The target is a CRM domain-containing protein from Methanomicrobiaceae, and the starting design is a nanobody, numbered here sequentially along its chain rather than by an antibody scheme. All structures and binding effects are computed estimates that only experiments could confirm.

Target: MSRRELNKELNELKATVWIGKNGIGESTVEEIKRQIKDSGTIKIKWLRSTDVNPEDIADKTGSTLVQTRGRTMVLQKRKK

Starting design: EVQLVESGGGLVQAGGSLRLSCVASGIPKISLLFAWYRQPPGNERDWVATILGDSPSYADSVKGRFTVSRDNAKNTLYLQMNSLEPEDTATYYCWDNIRGIWGQGTLVTVSS

The predicted pose of the binder on its target:
Amino acid sequence: MSRRELNKELNELKATVWIGKNGIGESTVEEIKRQIKDSGTIKIKWLRSTDVNPEDIADKTGSTLVQTRGRTMVLQKRKK
Amino acid sequence: EVQLVESGGGLVQAGGSLRLSCVASGIPKISLLFAWYRQPPGNERDWVATILGDSPSYADSVKGRFTVSRDNAKNTLYLQMNSLEPEDTATYYCWDNIRGIWGQGTLVTVSS
């Protein structure tokens, strides 16, 4: 399975979490955890003016960072 | 027109196994991001498993018992369900997350 093909399809995945100018709060982290638990894979998008560290978000939510692209990231539920 | 059709459901005793299929038609190849969901009677639809390329993920309730896979030559996704429990009783749906389309569902009933 080509990584290029996977990234191309992930570019079309719709974001279900939007991080606005107020940044990442505890409620946003819990919403991300809930969506990962409910769907396994999600895309997050944020404003250009918002300072987001994708690796930090992945760590805080216990998820795997699959892709970052511009102001989006894709997180997947960790295998256990 | 793109359609997803699930099959393989039925009545099975607890501890048994079933293999569900989801066949995609109207497209030359299936998306790399597909999922299985299930809707128990009287309840909301619950996520079961996702396959992203070759990388599966599972809900905690089915991990170790269910296996998701794909056969690209047949435009088919599979869900192998082992060690079935009565709590697995539900209508199972496949979901093409990229195209935003659901299948019609296949009923799985697990009796004690």

The nanobody's CDR1 lies against a target helix, where Leu32 touches target Glu5, Leu6, Glu9 and the nearby Met1. Binder Leu33 and CDR3's Ile98 meet target Leu13, while Leu52 in CDR2 rests against target Leu6, Leu10 and Val66. Framework Trp47 covers target Asp38, Ser39, Gly40 and Lys77, and both it and binder Thr50 hydrogen-bond to the Ser39 backbone. Binder residues from Ser55 to Lys63 run alongside target Gln76 to Lys80. Each candidate edits the nanobody and is compared with the parent sequence, the best design up to that point.

The first candidate is S31T+P56G. Ser31 in CDR1 grazes target Glu9, and Pro56 in CDR2 brushes target Gln76 and Lys79. Computed binding is about unchanged, and neither edit is kept. Thr31 sits more closely against Glu9, while Gly56 stays marginal to Lys79, suggesting that both positions tolerate small substitutions.

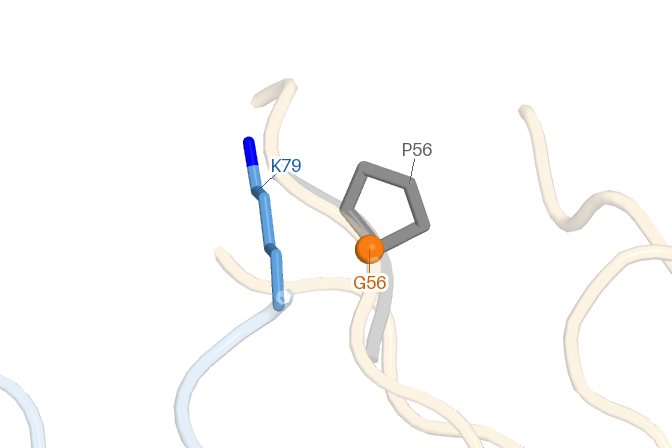
P56G near target Lys79, with the old side chain gray, the new one orange and the target blue. Dashes in these pictures mark polar contacts in a single prediction; the text goes by what most predictions agree on, which may be fewer bonds.

L33T replaces the CDR1 leucine that touches target Leu13. The calculation favors it, and it becomes the parent sequence. Thr33 gives up that contact but hydrogen-bonds to target Glu9 through its backbone, and binder Ser57 settles against target Gln76. The smaller side chain may let the loop seat differently.

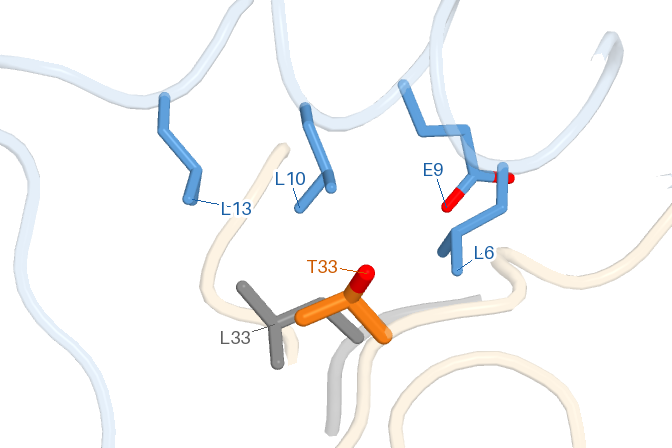
L33T among target Leu6, Glu9, Leu10 and Leu13.

K29R alters a CDR1 lysine that forms a salt bridge with target Glu5. It performs like the parent in silico and is set aside. Arg29 makes the same bridge, so the two positive side chains appear interchangeable.

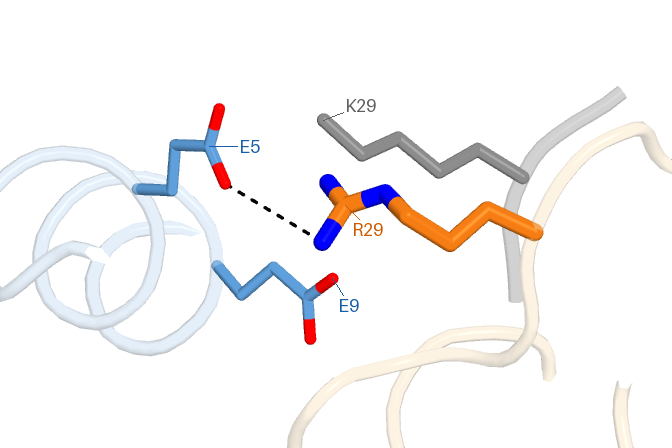
K29R beside target Glu5 and Glu9.

S57V changes the CDR2 serine lying against target Gln76. Computed binding goes up, and the edit is carried forward. Val57 touches Gln76 and also reaches target Lys77 and Lys79. Lysine has a long hydrocarbon stem beneath its charge, which probably suits a small nonpolar neighbor.

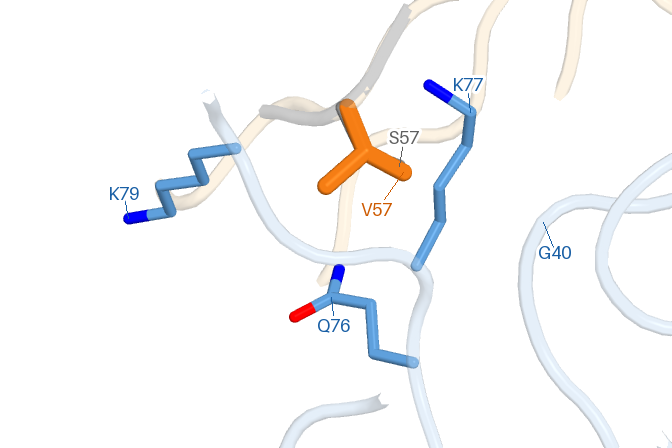
S57V with target Gly40, Gln76, Lys77 and Lys79.

K29R+G53L edits the lysine paired with target Glu5 and a CDR2 glycine that skims target Met1 and Leu6. The calculation shows no real preference, so the parent stands. Leu53 meets Met1, but Arg29 only grazes target Glu9, and binder Val57 loses target Lys79. These gains and losses may cancel.

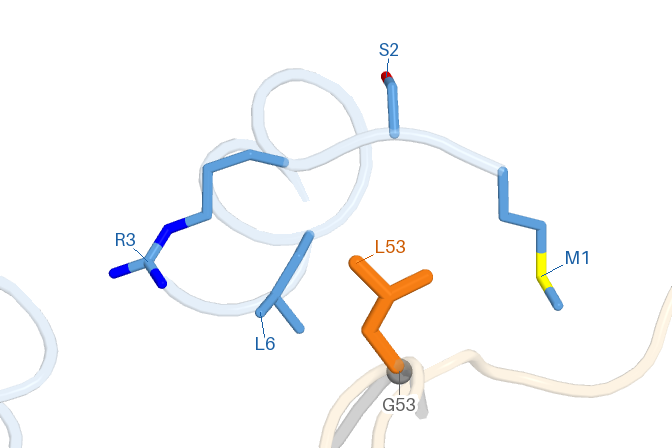
G53L near target Met1, Ser2, Arg3 and Leu6.

L52W+G53I enlarges adjacent CDR2 residues: Leu52, which now contacts target Thr41 and Gln76, and Gly53, at the fringe of target Met1 and Leu6. This candidate underperforms badly in silico and is dropped. It has no reliable modelled placement, so its contacts cannot be read. Crowding is plausible, but neither edit can be singled out.

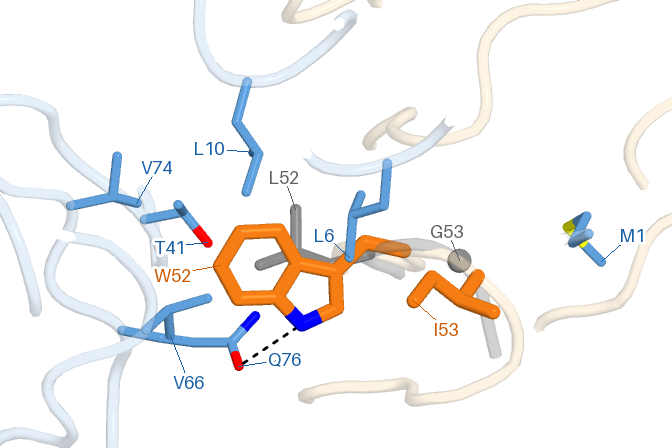
L52W+G53I with target Met1, Leu6, Leu10, Thr41, Val66, Val74 and Gln76.

P56T replaces the proline in slight contact with target Lys79. Computed binding holds level, and the proline stays. Thr56 is just as peripheral. Binder Ser55 trades its hydrogen bond from Lys79 to target Gln76, while binder Leu52 and Lys63 lose contact with target Gln76 and Lys80, respectively. The proline ring seems inessential.

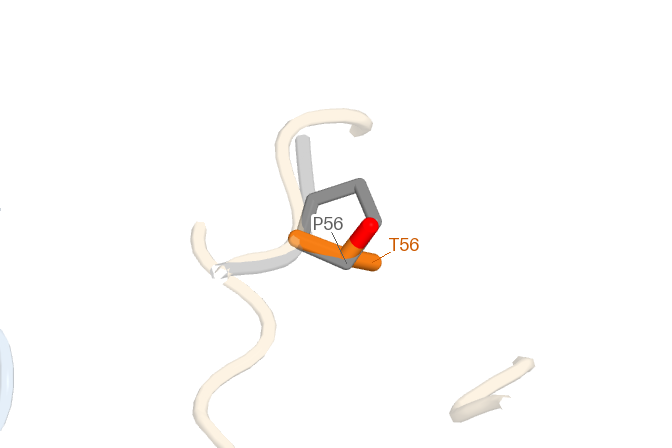
P56T, with no target residue close enough to be drawn.

T50K changes the CDR2 threonine that hydrogen-bonds to the backbone of target Ser39. It is strongly disfavored by the calculation and discarded. The model cannot place this binder with confidence. A long, charged side chain probably fits poorly where a short hydroxyl meets the target's main chain.

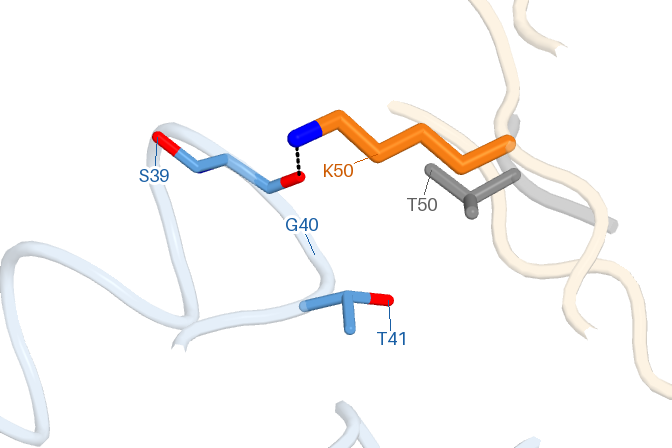
T50K beside target Ser39, Gly40 and Thr41.

T33L+F34A restores the CDR1 leucine and shrinks its neighbor. In the parent, Thr33 has a backbone hydrogen bond to target Glu9, and Phe34 has no consistent target contact. The pair outperforms the parent in silico, and both edits are adopted. Leu33 touches target Leu13 and now Thr41, while Ala34 still makes no steady contact. Binder Lys29 loses its bridge to target Glu5, and binder Leu52 leaves Thr41 and Gln76. Since threonine was preferred earlier, removing the phenylalanine ring may change how leucine fits, though neither edit is tested alone in this background.

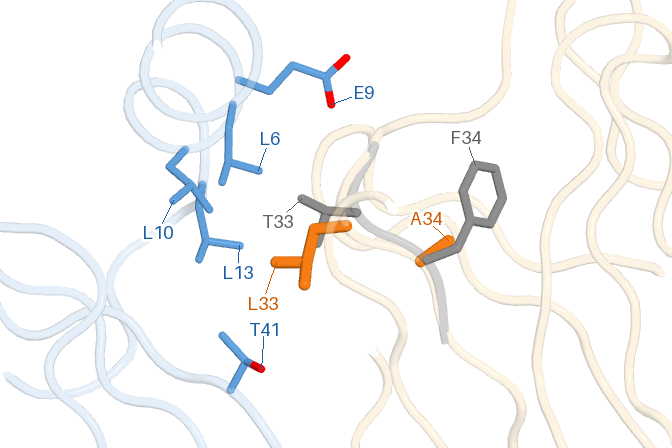
T33L+F34A with target Leu6, Glu9, Leu10, Leu13 and Thr41.

N97I alters a CDR3 asparagine that only brushes target Leu13. The calculation is indifferent, and the edit is not retained. Ile97 comes into no firmer contact, so its nonpolar surface probably goes unused. Elsewhere, binder Leu33 gains a backbone hydrogen bond to target Glu9, and binder Ile98 loses target Glu12.

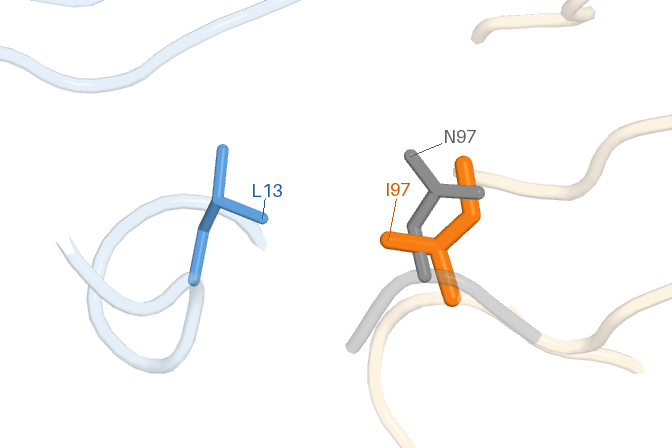
N97I near target Leu13.

L52F puts an aromatic ring in place of the leucine resting on target Leu6 and Leu10. Computed binding goes down, so Leu52 remains. Phe52 keeps those neighbors and adds target Val66, and binder Leu33 gains the backbone bond to target Glu9. The contacts do not explain the decline; a rigid ring may fit this hydrophobic patch less comfortably.

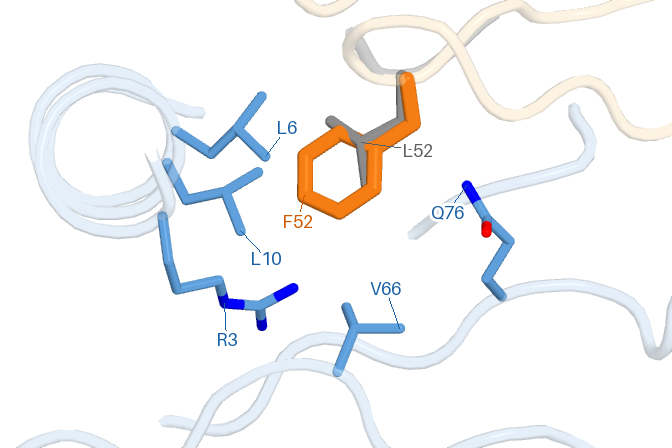
L52F among target Arg3, Leu6, Leu10, Val66 and Gln76.

Y58F removes the hydroxyl from a CDR2 tyrosine whose backbone hydrogen-bonds to target Lys77. The calculation favors the change, which joins the parent sequence. Phe58 preserves that bond, while binder Leu52 gains target Val66 and binder Ile98 loses target Glu12. No new contact at position 58 accounts for the improvement, so the effect may be indirect.

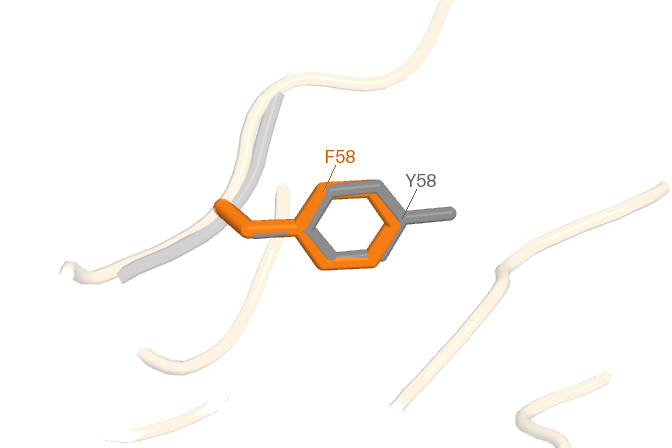
Y58F, with no target residue near enough to be shown.

L33V+L52Y changes the leucine against target Leu13 and Thr41 and the leucine against target Leu6 and Val66. Computed binding falls sharply, and neither edit goes forward. Val33 only skims target Leu6, Glu9 and Leu10. Tyr52 touches target Leu6, Thr41 and Gln76 and hydrogen-bonds to Thr41 and the Gly40 backbone. Those bonds apparently cannot offset the disturbed hydrophobic packing, although this candidate does not separate the two edits.

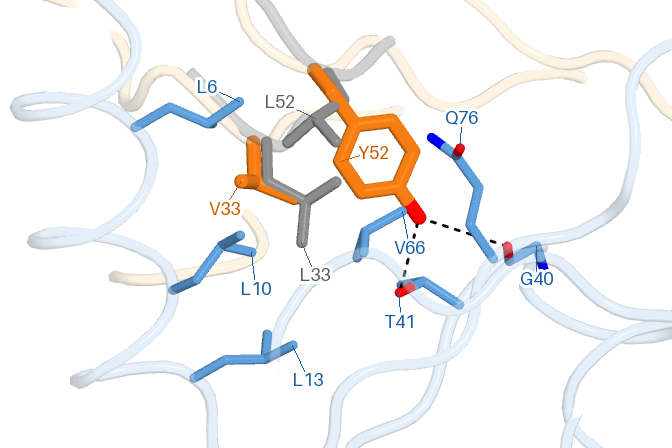
L33V+L52Y with target Leu6, Leu10, Leu13, Gly40, Thr41, Val66 and Gln76.

G53L, now alone, replaces the glycine at the edge of target Met1 and Leu6. It matches the parent in silico, and glycine is retained. Leu53 merely grazes target Ser2, while binder Leu52 picks up target Gln76. There seems to be room for leucine here, but little for it to grip.

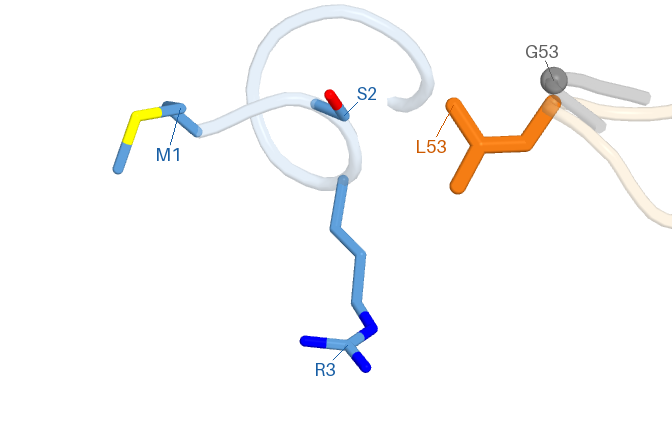
G53L near target Met1, Ser2 and Arg3.

K29R returns in a parent where Lys29 has only slight contact with target Glu5. Computed binding hardly moves, and the lysine stays. Arg29 forms a salt bridge with target Glu9, but such pairs often yield little when they must compete with water.

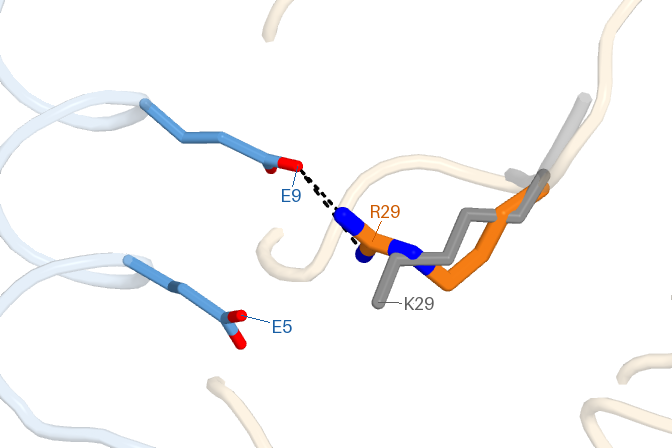
K29R with target Glu5 and Glu9.

S31K places a positive charge at the serine that brushes target Glu9. The calculation disfavors it heavily, leaving the parent unchanged. Lys31 lies against Glu9 without forming a salt bridge. Binder Ile98 gains target Glu12, and binder Leu33 loses target Thr41. Because threonine was tolerated here, lysine's length or charge may unsettle the loop, but the contacts do not explain so large a drop.

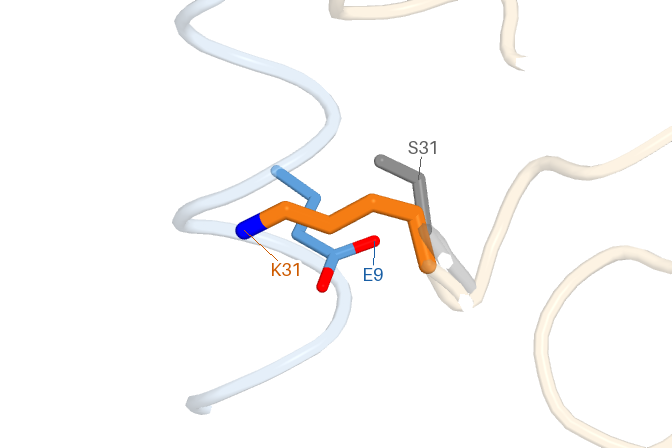
S31K beside target Glu9.

L52Y, by itself, replaces the leucine touching target Leu6 and Val66. It underperforms by a wide margin in silico and is left behind. Tyr52 contacts target Leu6, Leu10, Val66 and Gln76, and binder Leu33 gains its backbone bond to target Glu9. Every candidate with an aromatic residue at position 52 fares worse than its parent, which suggests a shape mismatch. A hydroxyl among nonpolar neighbors may add to the cost.

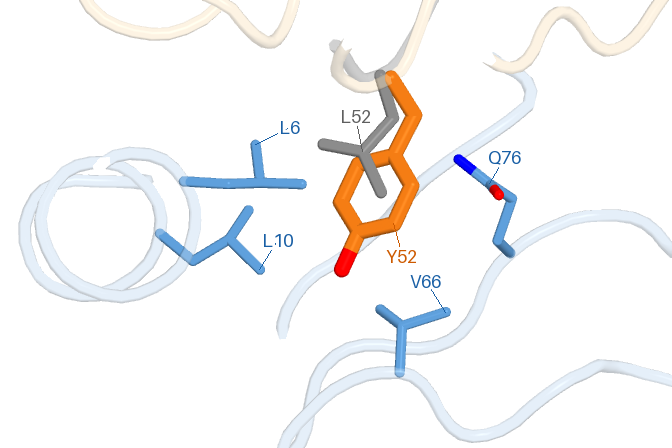
L52Y among target Leu6, Leu10, Val66 and Gln76.

T50H substitutes a ring for the threonine bonded to the backbone of target Ser39. Computed binding goes down steeply, and Thr50 is kept. As with lysine, no dependable bound arrangement emerges. Both replacements are larger than threonine, so this site probably has little spare room.

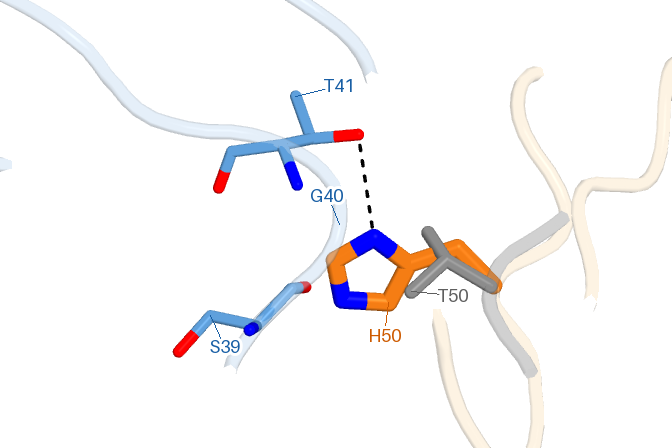
T50H beside target Ser39, Gly40 and Thr41.

The best design overall is the Y58F candidate, which carries F34A+S57V+Y58F relative to the start, with position 33 back at leucine. It far outperforms the starting design in silico, and its interface is predicted with confidence.

Final design: EVQLVESGGGLVQAGGSLRLSCVASGIPKISLLAAWYRQPPGNERDWVATILGDSPVFADSVKGRFTVSRDNAKNTLYLQMNSLEPEDTATYYCWDNIRGIWGQGTLVTVSS

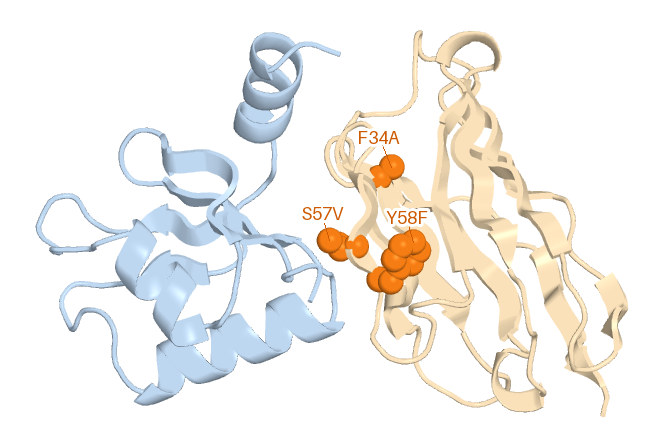
The final complex, with the target pale blue, the binder pale orange and the side chains that differ from the start as orange spheres.

Against this target, the predictions favor aliphatic side chains along the helix and its neighboring strands: binder Leu32 against target Met1, Glu5, Leu6 and Glu9, Leu33 against target Leu13 and Thr41, Leu52 against target Leu6 and Val66, and Ile98 against target Glu9 and Leu13. Leu33 is favored together with Ala34, whereas threonine does better beside the original Phe34. At the target's Ser39 loop, the preferred design keeps Trp47 and a compact hydrogen-bonding Thr50.

Along target Gln76 to Lys79, the calculation favors a small nonpolar Val57 and phenylalanine over tyrosine at 58. Binder Ser55, Asp60 and Lys63 supply hydrogen bonds and a salt bridge there, though they, like Leu32, Trp47 and Ile98, are never varied. Edits tried at binder positions 29, 53, 56 and 97 bring no predicted gain. The changes to avoid are aromatic rings at 52, lysine or histidine at 50, and lysine at 31, even where a larger residue appears to touch more of the target.